Scientist: The surface this antibody Fv covers is a helix and its neighbouring loops on UDP-N-acetylmuramate-alanine ligase from Bacteroidales.

The target sequence, possibly a single domain, is: MMNIETIESVYFVGAGGIGMSALVRYFLSKGKTVAGYDRTATPLTEELIAEGAQIHYEENVDLIPQACRNKKSTLVVLTPAVPEDHAELTYFRSNGFEIQKRAQVLGTITHSSKALCVQVHTERPPLRAWLRIYCISRM

The starting binder is: VH: EVQLQESGPGLAKPSQTLSLTCSVTGSSISKEQWNWIRKFPGNKLEYMGYINPKGVPLYNPSLKSQISITRDTSKNHYYLQLNSVTTEDTATYYCARLEFRRWIFDVWGTGTTVTVSS VL: DIVLTQSPASLPVSLGQRATISCRASKSLIYDGDNFLHWYQQKPGQPPKPLIYLNSNLHSGVPARFSGSGSGTDFTLNIHPVEEEDAATYYCQHTLTGPRTFGGGTKLEIK

The two are predicted to dock like this:
Amino acid sequence: MMNIETIESVYFVGAGGIGMSALVRYFLSKGKTVAGYDRTATPLTEELIAEGAQIHYEENVDLIPQACRNKKSTLVVLTPAVPEDHAELTYFRSNGFEIQKRAQVLGTITHSSKALCVQVHTERPPLRAWLRIYCISRM
Amino acid sequence: EVQLQESGPGLAKPSQTLSLTCSVTGSSISKEQWNWIRKFPGNKLEYMGYINPKGVPLYNPSLKSQISITRDTSKNHYYLQLNSVTTEDTATYYCARLEFRRWIFDVWGTGTTVTVSS
Amino acid sequence: DIVLTQSPASLPVSLGQRATISCRASKSLIYDGDNFLHWYQQKPGQPPKPLIYLNSNLHSGVPARFSGSGSGTDFTLNIHPVEEEDAATYYCQHTLTGPRTFGGGTKLEIK
Repeated sequence: MMNIETIESVYFVGAGGIGMSALVRYFLSKGKTVAGYDRTATPLTEELIAEGAQIHYEENVDLIPQACRNKKSTLVVLTPAVPEDHAELTYFRSNGFEIQKRAQVLGTITHSSKALCVQVHTERPPLRAWLRIYCISRM
Repeated sequence: EVQLQESGPGLAKPSQTLSLTCSVTGSSISKEQWNWIRKFPGNKLEYMGYINPKGVPLYNPSLKSQISITRDTSKNHYYLQLNSVTTEDTATYYCARLEFRRWIFDVWGTGTTVTVSS
Repeated sequence: DIVLTQSPASLPVSLGQRATISCRASKSLIYDGDNFLHWYQQKPGQPPKPLIYLNSNLHSGVPARFSGSGSGTDFTLNIHPVEEEDAATYYCQHTLTGPRTFGGGTKLEIK
């Protein structure tokens, strides 16, 4: 039973995809602590780090930030490409964290904000295409 | 104007730990990305790793068991530590800033040469 | 690791002629429509200097006689017309994924 107001931290197991980057940016814009794991550094993950995300590239439970270890306030977001035996995923499952896939997270955002949310491509300086989440109030 | 300057020993012995400092002026090391690159005899360049605006390092996997990159934001310095050096670590060591809009190393230090010999 | 292969290793060129330097990547360097390949110039006793970023964009202060072209895995640095001050070693470099590797370098010599 987790909604946007109760979430203080969001942890991404697999942070580096374009679809996931939109969620990373959304939660950063809402003032949440955002952290995650990805298996490799990319221009996108480096941009997300510069924007305030705490991303590491080694599969290691000890690298999960302390802010992301409270299951009552932490949402875990999973990409399908992450192996079932991933050590960080195992940690979150074993400790009863709420774990959602991207589509479920979009649903959580929609219900919590009473808004219709869509992903769109936008340009940003320098002139590169970006994926963003826009929420349109239902009121 | 942003300036970077490396400092360290000119000479090290095999098995020692190499410690280098990059002194940064004209910009805060809490912005952008701060890198170490070395140039071997024979003119090959090797990327070693960085420290990001949040103080989190990333290393070239080929060096991961030897390398440590840290910073001191109060001095506006960042550091390279390379453990268990061999003669193959003889190189000119550069610090460099990566500017995120262009993704290029836009400012480099002058370099410091380290010779590893017995 | 992405391997960058430069050719030739040494390039003698007459003043006023065209110099063409090749860089090939072991994997495509395209991400979100940009090529994450860069070019640097290095003269003896100096650090590398940025020339071209994201394949085709001149870094500030770089003369228009330098240009970058290509896409994906095959890239070219052109210098035309070659001037005496262009004698240097040129490196390609990527910032796409993994370690940010450099090409082996091309030494441009004025004959």

Numbering runs sequentially along each chain. How does the binder sit?

Colleague: The structures are models, and every statement about binding is a prediction from them, with nothing measured. I'll call binder residues heavy or light; all others belong to the target. On the helix, E46 takes hydrogen bonds from heavy Q33 and heavy Y50 and a salt bridge from light R100. Nearby, P43 lies against heavy W103 and light Y31, F36 and L96.

Scientist: What does light T97->E do, in CDR-L3?

Colleague: That mutant is predicted to bind more weakly than the start. The threonine only grazes the loop of T40, A41 and T42, and with glutamate the model finds no reliable placement. A longer, charged side chain may be hard to accommodate beside that uncharged stretch.

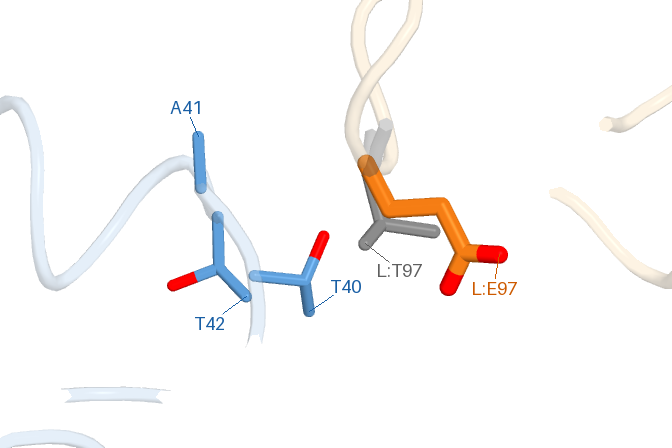
Light T97->E beside T40, A41 and T42, with the old side chain gray, the new one orange and the target's residues blue. Here and below, any dashes link polar atoms that lie close in one sampled model; the discussion ignores those that don't recur across predictions.

Scientist: And heavy Q33->L, in CDR-H1?

Colleague: Predicted binding is about the same, so we keep the start. Leucine rests against E46 where glutamine made a hydrogen bond. The binder shifts, and heavy N52 bonds to E46 instead, which may compensate. Contacts with I49, G52 and Y57 are lost, while others form with E47 and I18.

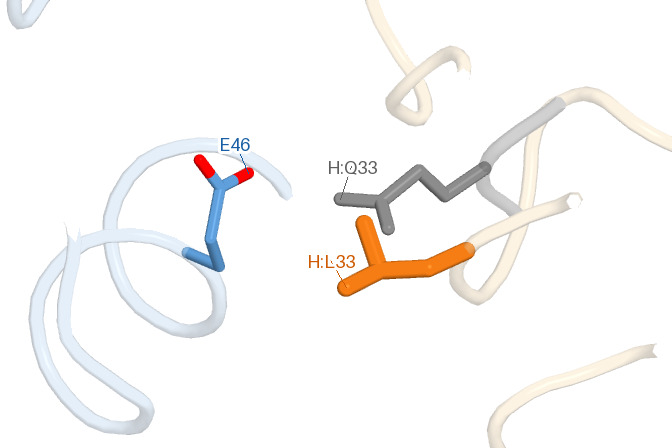
Heavy Q33->L with the target's E46.

Scientist: What about light R100->Y, in CDR-L3?

Colleague: It is predicted to bind more tightly and becomes the current lead. The salt bridge to E46 goes, and tyrosine has no lasting contact of its own. In the shifted pose, heavy N52 replaces heavy Q33 in bonding to E46, heavy V56 meets Y57 and heavy L58 meets A41. I infer that the gain comes from this reseating.

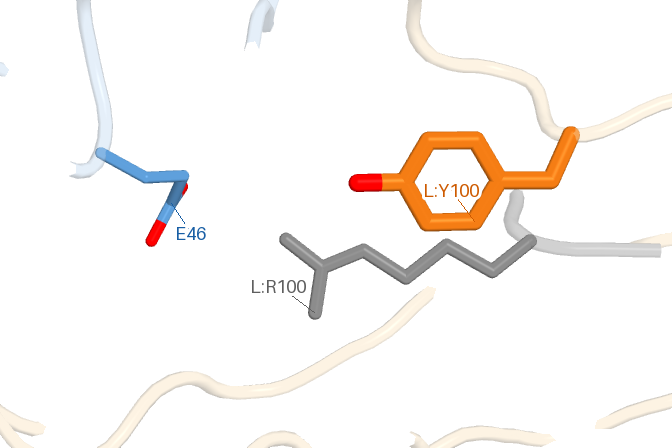
Light R100->Y with the target's E46.

Scientist: Suppose that loop also takes light L96->M + T97->V + G98->M.

Colleague: Far weaker binding is predicted than for the current lead, and the pose becomes uncertain. In the lead, light L96 brushes A41 through P43, light T97 leans on T40, and light G98 forms a backbone hydrogen bond with A41. Replacing glycine could crowd that close approach, but no single swap can be blamed.

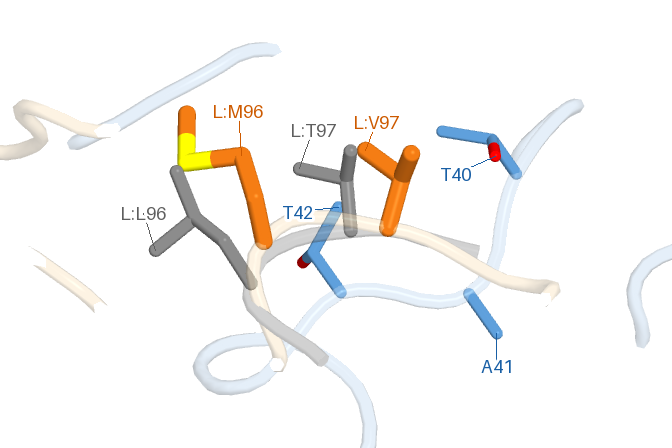
Light T97->V and L96->M near T40, A41 and T42.

Scientist: How does light F36->Y fare, in CDR-L1?

Colleague: This mutant is predicted to bind much more weakly. Phenylalanine lies against P43, and tyrosine yields no trustworthy pose. The extra hydroxyl may fit poorly in this arrangement, though the contacts don't show why.

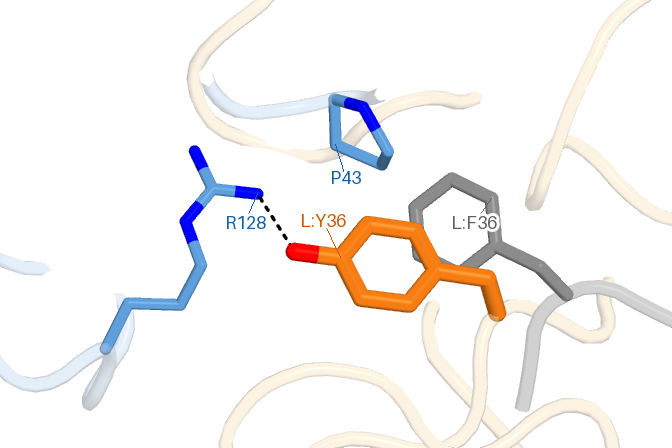
Light F36->Y with the target's P43 and R128.

Scientist: And light D32->E, in the same loop?

Colleague: The prediction is weaker binding. Aspartate forms a salt bridge with R124, while the glutamate version can't be placed with confidence. The charge is unchanged, so the extra length probably matters.

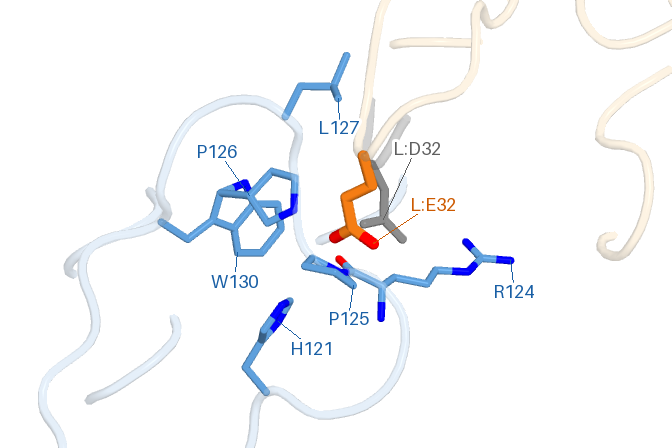
Light D32->E laid onto the earlier pose, near H121, R124, P125, P126, L127 and W130.

Scientist: What happens with heavy N52->F + heavy W103->R + light Y31->Q?

Colleague: Together they are predicted to bind far more weakly, with no dependable pose. They remove the heavy N52 hydrogen bond to E46, the CDR-H3 tryptophan lying over P43 and E46, and the tyrosine against P43. Stripping aromatic cover from the proline may be costly, but this mutant can't separate the effects.

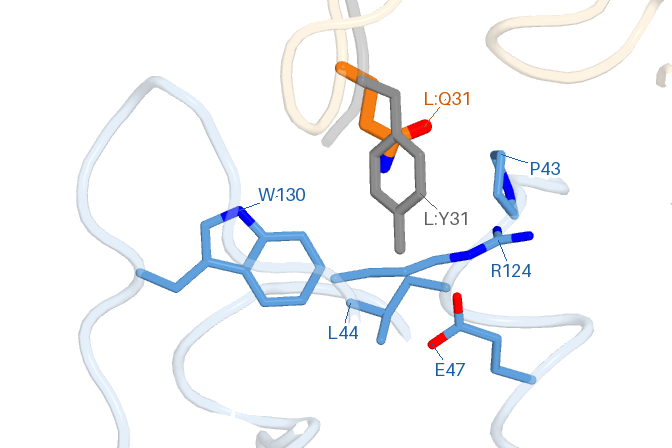
Light Y31->Q laid onto the earlier pose, near P43, L44, E47, R124 and W130.

Scientist: And heavy Y50->N, in CDR-H2?

Colleague: Much weaker binding is expected, and the model doesn't settle on a pose. Tyrosine both presses against E46 and hydrogen-bonds to it. Asparagine can donate a hydrogen bond too, but it is probably too short to do either job from here.

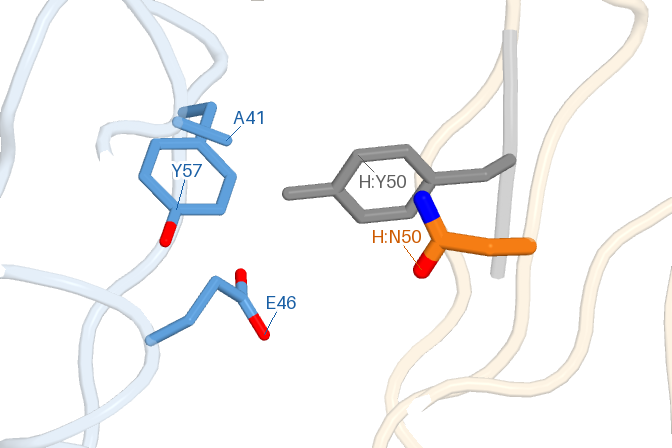
Heavy Y50->N with the target's A41, E46 and Y57.

Scientist: What does light Y31->Q do by itself?

Colleague: It is predicted to bind more weakly, though the drop is smaller than in the combination. Again the placement is unreliable. Tyrosine offers a flat face to the ring of P43, and flexible, polar glutamine is likely a poor substitute.

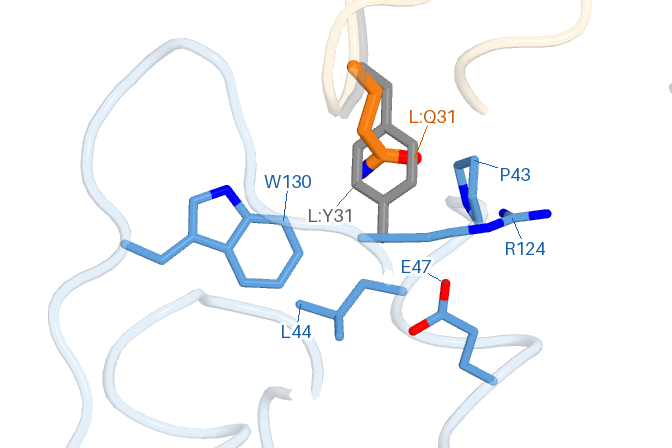
Light Y31->Q overlaid on the earlier pose, with P43, L44, E47, R124 and W130.

Scientist: How about heavy W103->M?

Colleague: The model has it binding far more weakly, with no clear docking position. Tryptophan spans P43 and E46. Methionine is hydrophobic too, but seemingly can't reproduce that broad surface, and it brings no charge to pair with the helix's glutamates.

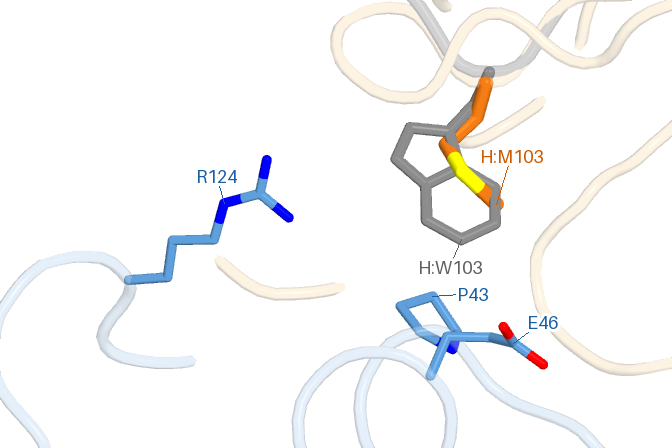
Heavy W103->M laid onto the earlier pose, near P43, E46 and R124.

Scientist: What about heavy N52->F + heavy K54->Q + light L96->F?

Colleague: This mutant is predicted to bind more tightly, and it takes over as the current lead. Heavy F52 gives up asparagine's hydrogen bond to E46 for nonpolar contact with I49 and A50. Where lysine rested on I49, heavy Q54 hydrogen-bonds to the backbone of I49 and A53 and touches the target's own Q54. Light F96 only skims A41 through P43, as leucine did. The pose shifts, and heavy Q33 regains its bond to E46. The CDR-H2 changes look well suited to the end of the helix, but the credit belongs to the set.

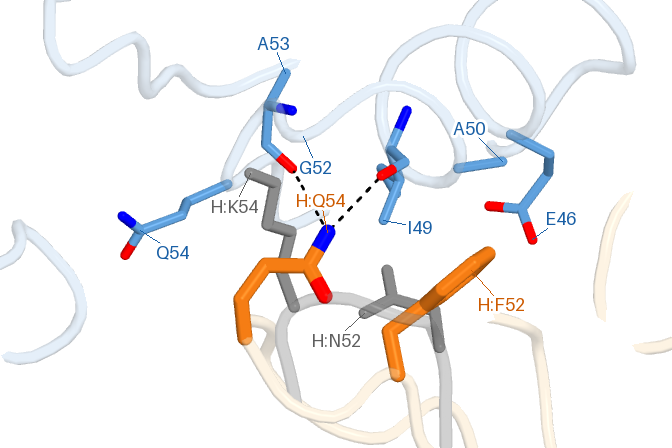
Heavy K54->Q and N52->F, with the old binder laid onto the new pose, near the target's E46, I49, A50, G52, A53 and Q54.

Scientist: And heavy W103->R on that background?

Colleague: Tighter binding is predicted, making this the current lead. Tryptophan's contacts with P43, E46 and L127 give way to a salt bridge with E47, although the arginine also comes near the positively charged R128. Heavy F52 now touches E46 and heavy F100 touches E47, while heavy Q33 loses its hydrogen bond. Charge pairing plausibly offers what methionine couldn't, though the backgrounds differ. Both this swap and heavy N52->F were in the earlier, weaker combination, so a poor result for a group needn't rule out its members.

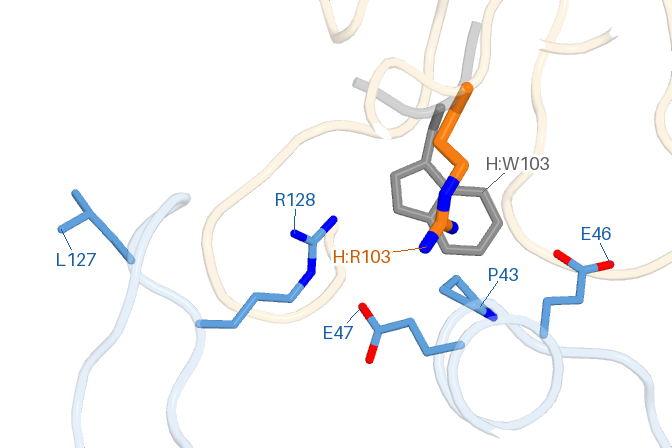
Heavy W103->R with the target's P43, E46, E47, L127 and R128.

Scientist: What does light F36->Y do here?

Colleague: It is predicted to bind more weakly than the current lead. The ring stays on P43 and the hydroxyl bonds to R128, but light Y31 loses a hydrogen bond to E47, and heavy L58 leaves A41. The new bond apparently doesn't repay those losses.

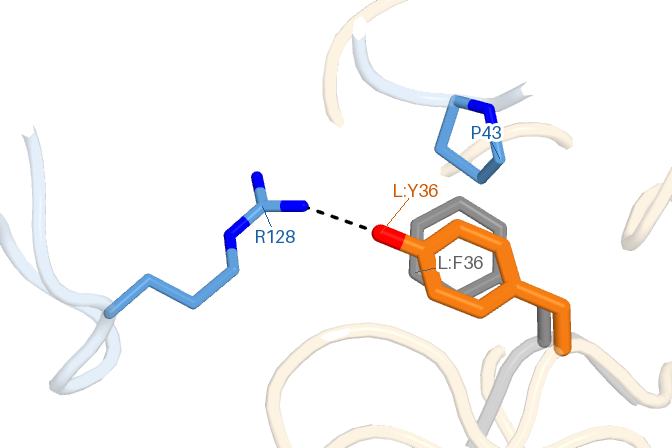
Light F36->Y beside P43 and R128.

Scientist: And light Y100->F?

Colleague: Predicted binding becomes far weaker. By now this tyrosine lies against E46 and hydrogen-bonds to it, whereas phenylalanine holds no stable contact. The binder shifts, and heavy Y50 and F52 also come away from E46. That suggests the hydroxyl helps keep the whole group seated around the glutamate.

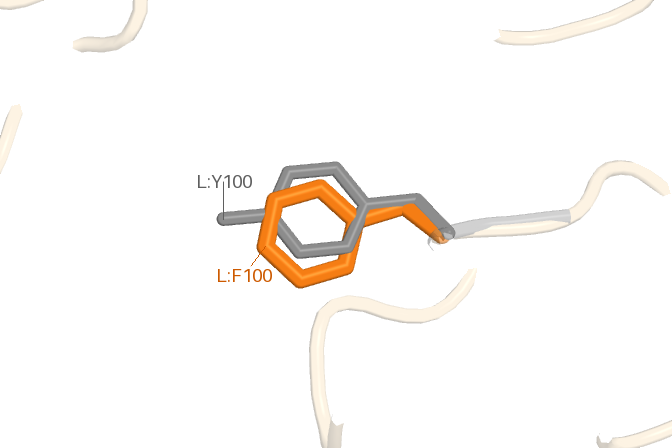
Light Y100->F with the old binder laid onto the new pose and no target residue close enough to be drawn.

Scientist: How does heavy Q33->L + V56->T + P57->L come out?

Colleague: It is predicted to bind more tightly, so it becomes the current lead. Valine only grazed I49, Q54 and I55 on the target, while heavy T56 sits against I49 and hydrogen-bonds to the backbone of I55. Heavy L33 drops glutamine's faint contact with E46, and heavy L57 brushes Y57 much as proline did. Heavy R103 loses its salt bridge to E47, and heavy L58 leaves Y57. Threonine, similar in shape to valine but with a hydroxyl, is a plausible source of the gain, though it isn't tested alone.

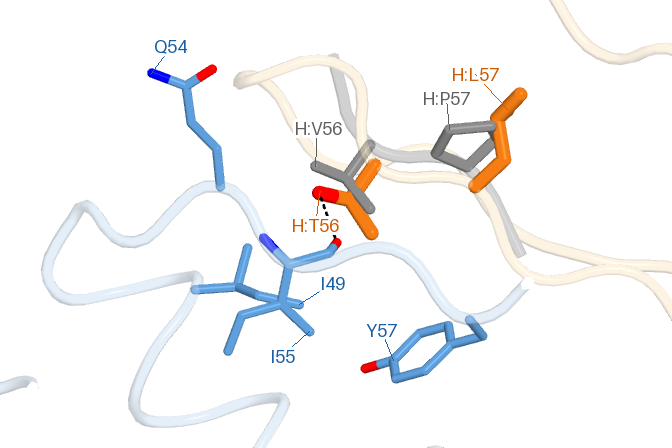
Heavy V56->T and P57->L near the target's I49, Q54, I55 and Y57.

Scientist: And light F36->Y in this setting?

Colleague: Predicted binding is essentially unchanged, and phenylalanine stays. Either ring lies against P43, and heavy L58 regains Y57. The hydroxyl's cost seems to depend on the surrounding design, but in no background does it improve the prediction.

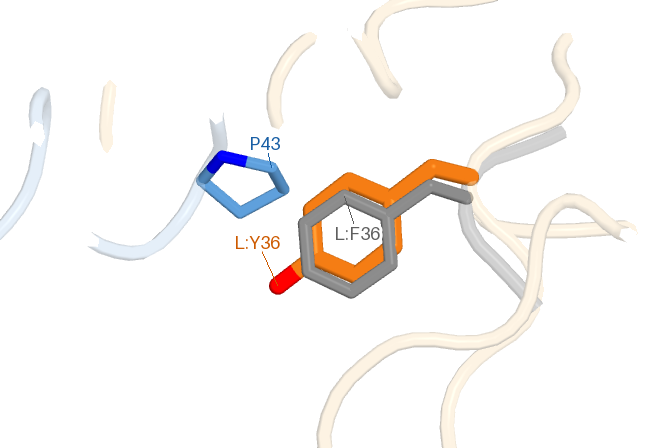
Light F36->Y with the target's P43.

Scientist: What about heavy S30->T, in CDR-H1?

Colleague: The mutant is expected to bind about as tightly as the current lead, so it isn't kept. Neither residue holds a contact with the target, which probably explains why an added methyl matters so little.

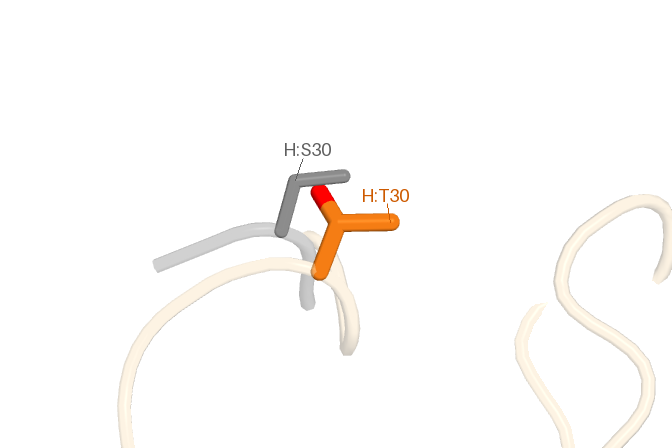
Heavy S30->T, with no target residue close enough to be drawn.

Scientist: Which design is best overall?

Colleague: The one with heavy Q33->L + N52->F + K54->Q + V56->T + P57->L + W103->R and light L96->F + R100->Y. It is predicted to bind far more tightly than the start, and its modelled interface is confident.

Its sequence is: VH: EVQLQESGPGLAKPSQTLSLTCSVTGSSISKELWNWIRKFPGNKLEYMGYIFPQGTLLYNPSLKSQISITRDTSKNHYYLQLNSVTTEDTATYYCARLEFRRRIFDVWGTGTTVTVSS VL: DIVLTQSPASLPVSLGQRATISCRASKSLIYDGDNFLHWYQQKPGQPPKPLIYLNSNLHSGVPARFSGSGSGTDFTLNIHPVEEEDAATYYCQHTFTGPYTFGGGTKLEIK

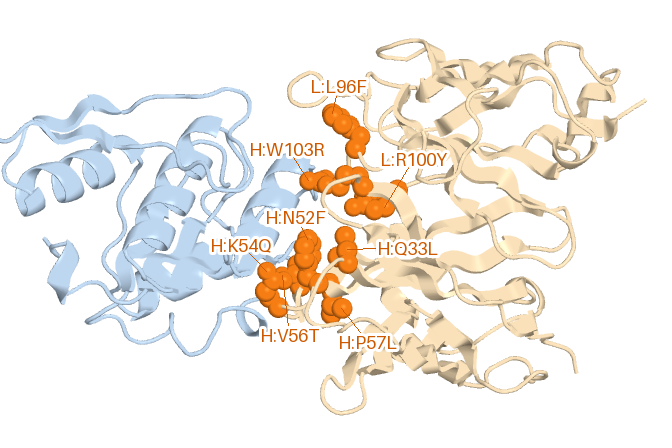
The whole final complex, with the target pale blue, the binder pale orange and the side chains that differ from the start as orange spheres.

Scientist: So what does this target want from a binder?

Colleague: The predictions favor surrounding E46 with hydrogen-bond donors and rings. Tyrosines at heavy 50 and light 100 bond to it, and phenylalanines at heavy 52 and 100 lie against it. Heavy R103 supplies a positive charge, paired with E46 in the final model.

At P43 they favor aromatic cover, from light Y31, F36 and F96, with light Y31 also bonding to E47. Toward the helix's other end, heavy F52 and T56 meet the nonpolar I49, while the neutral polar groups of heavy Q54 and T56 reach the target's backbone. Compact light T97 and G98 suit the loop at T40 and A41, and aspartates at light 32 and 34 engage R124.

They argue against shortening heavy Y50, removing the light Y100 hydroxyl, glutamine at light 31, methionine at heavy 103, and glutamate at light 32 or 97. Tyrosine at light 36 is neutral at best.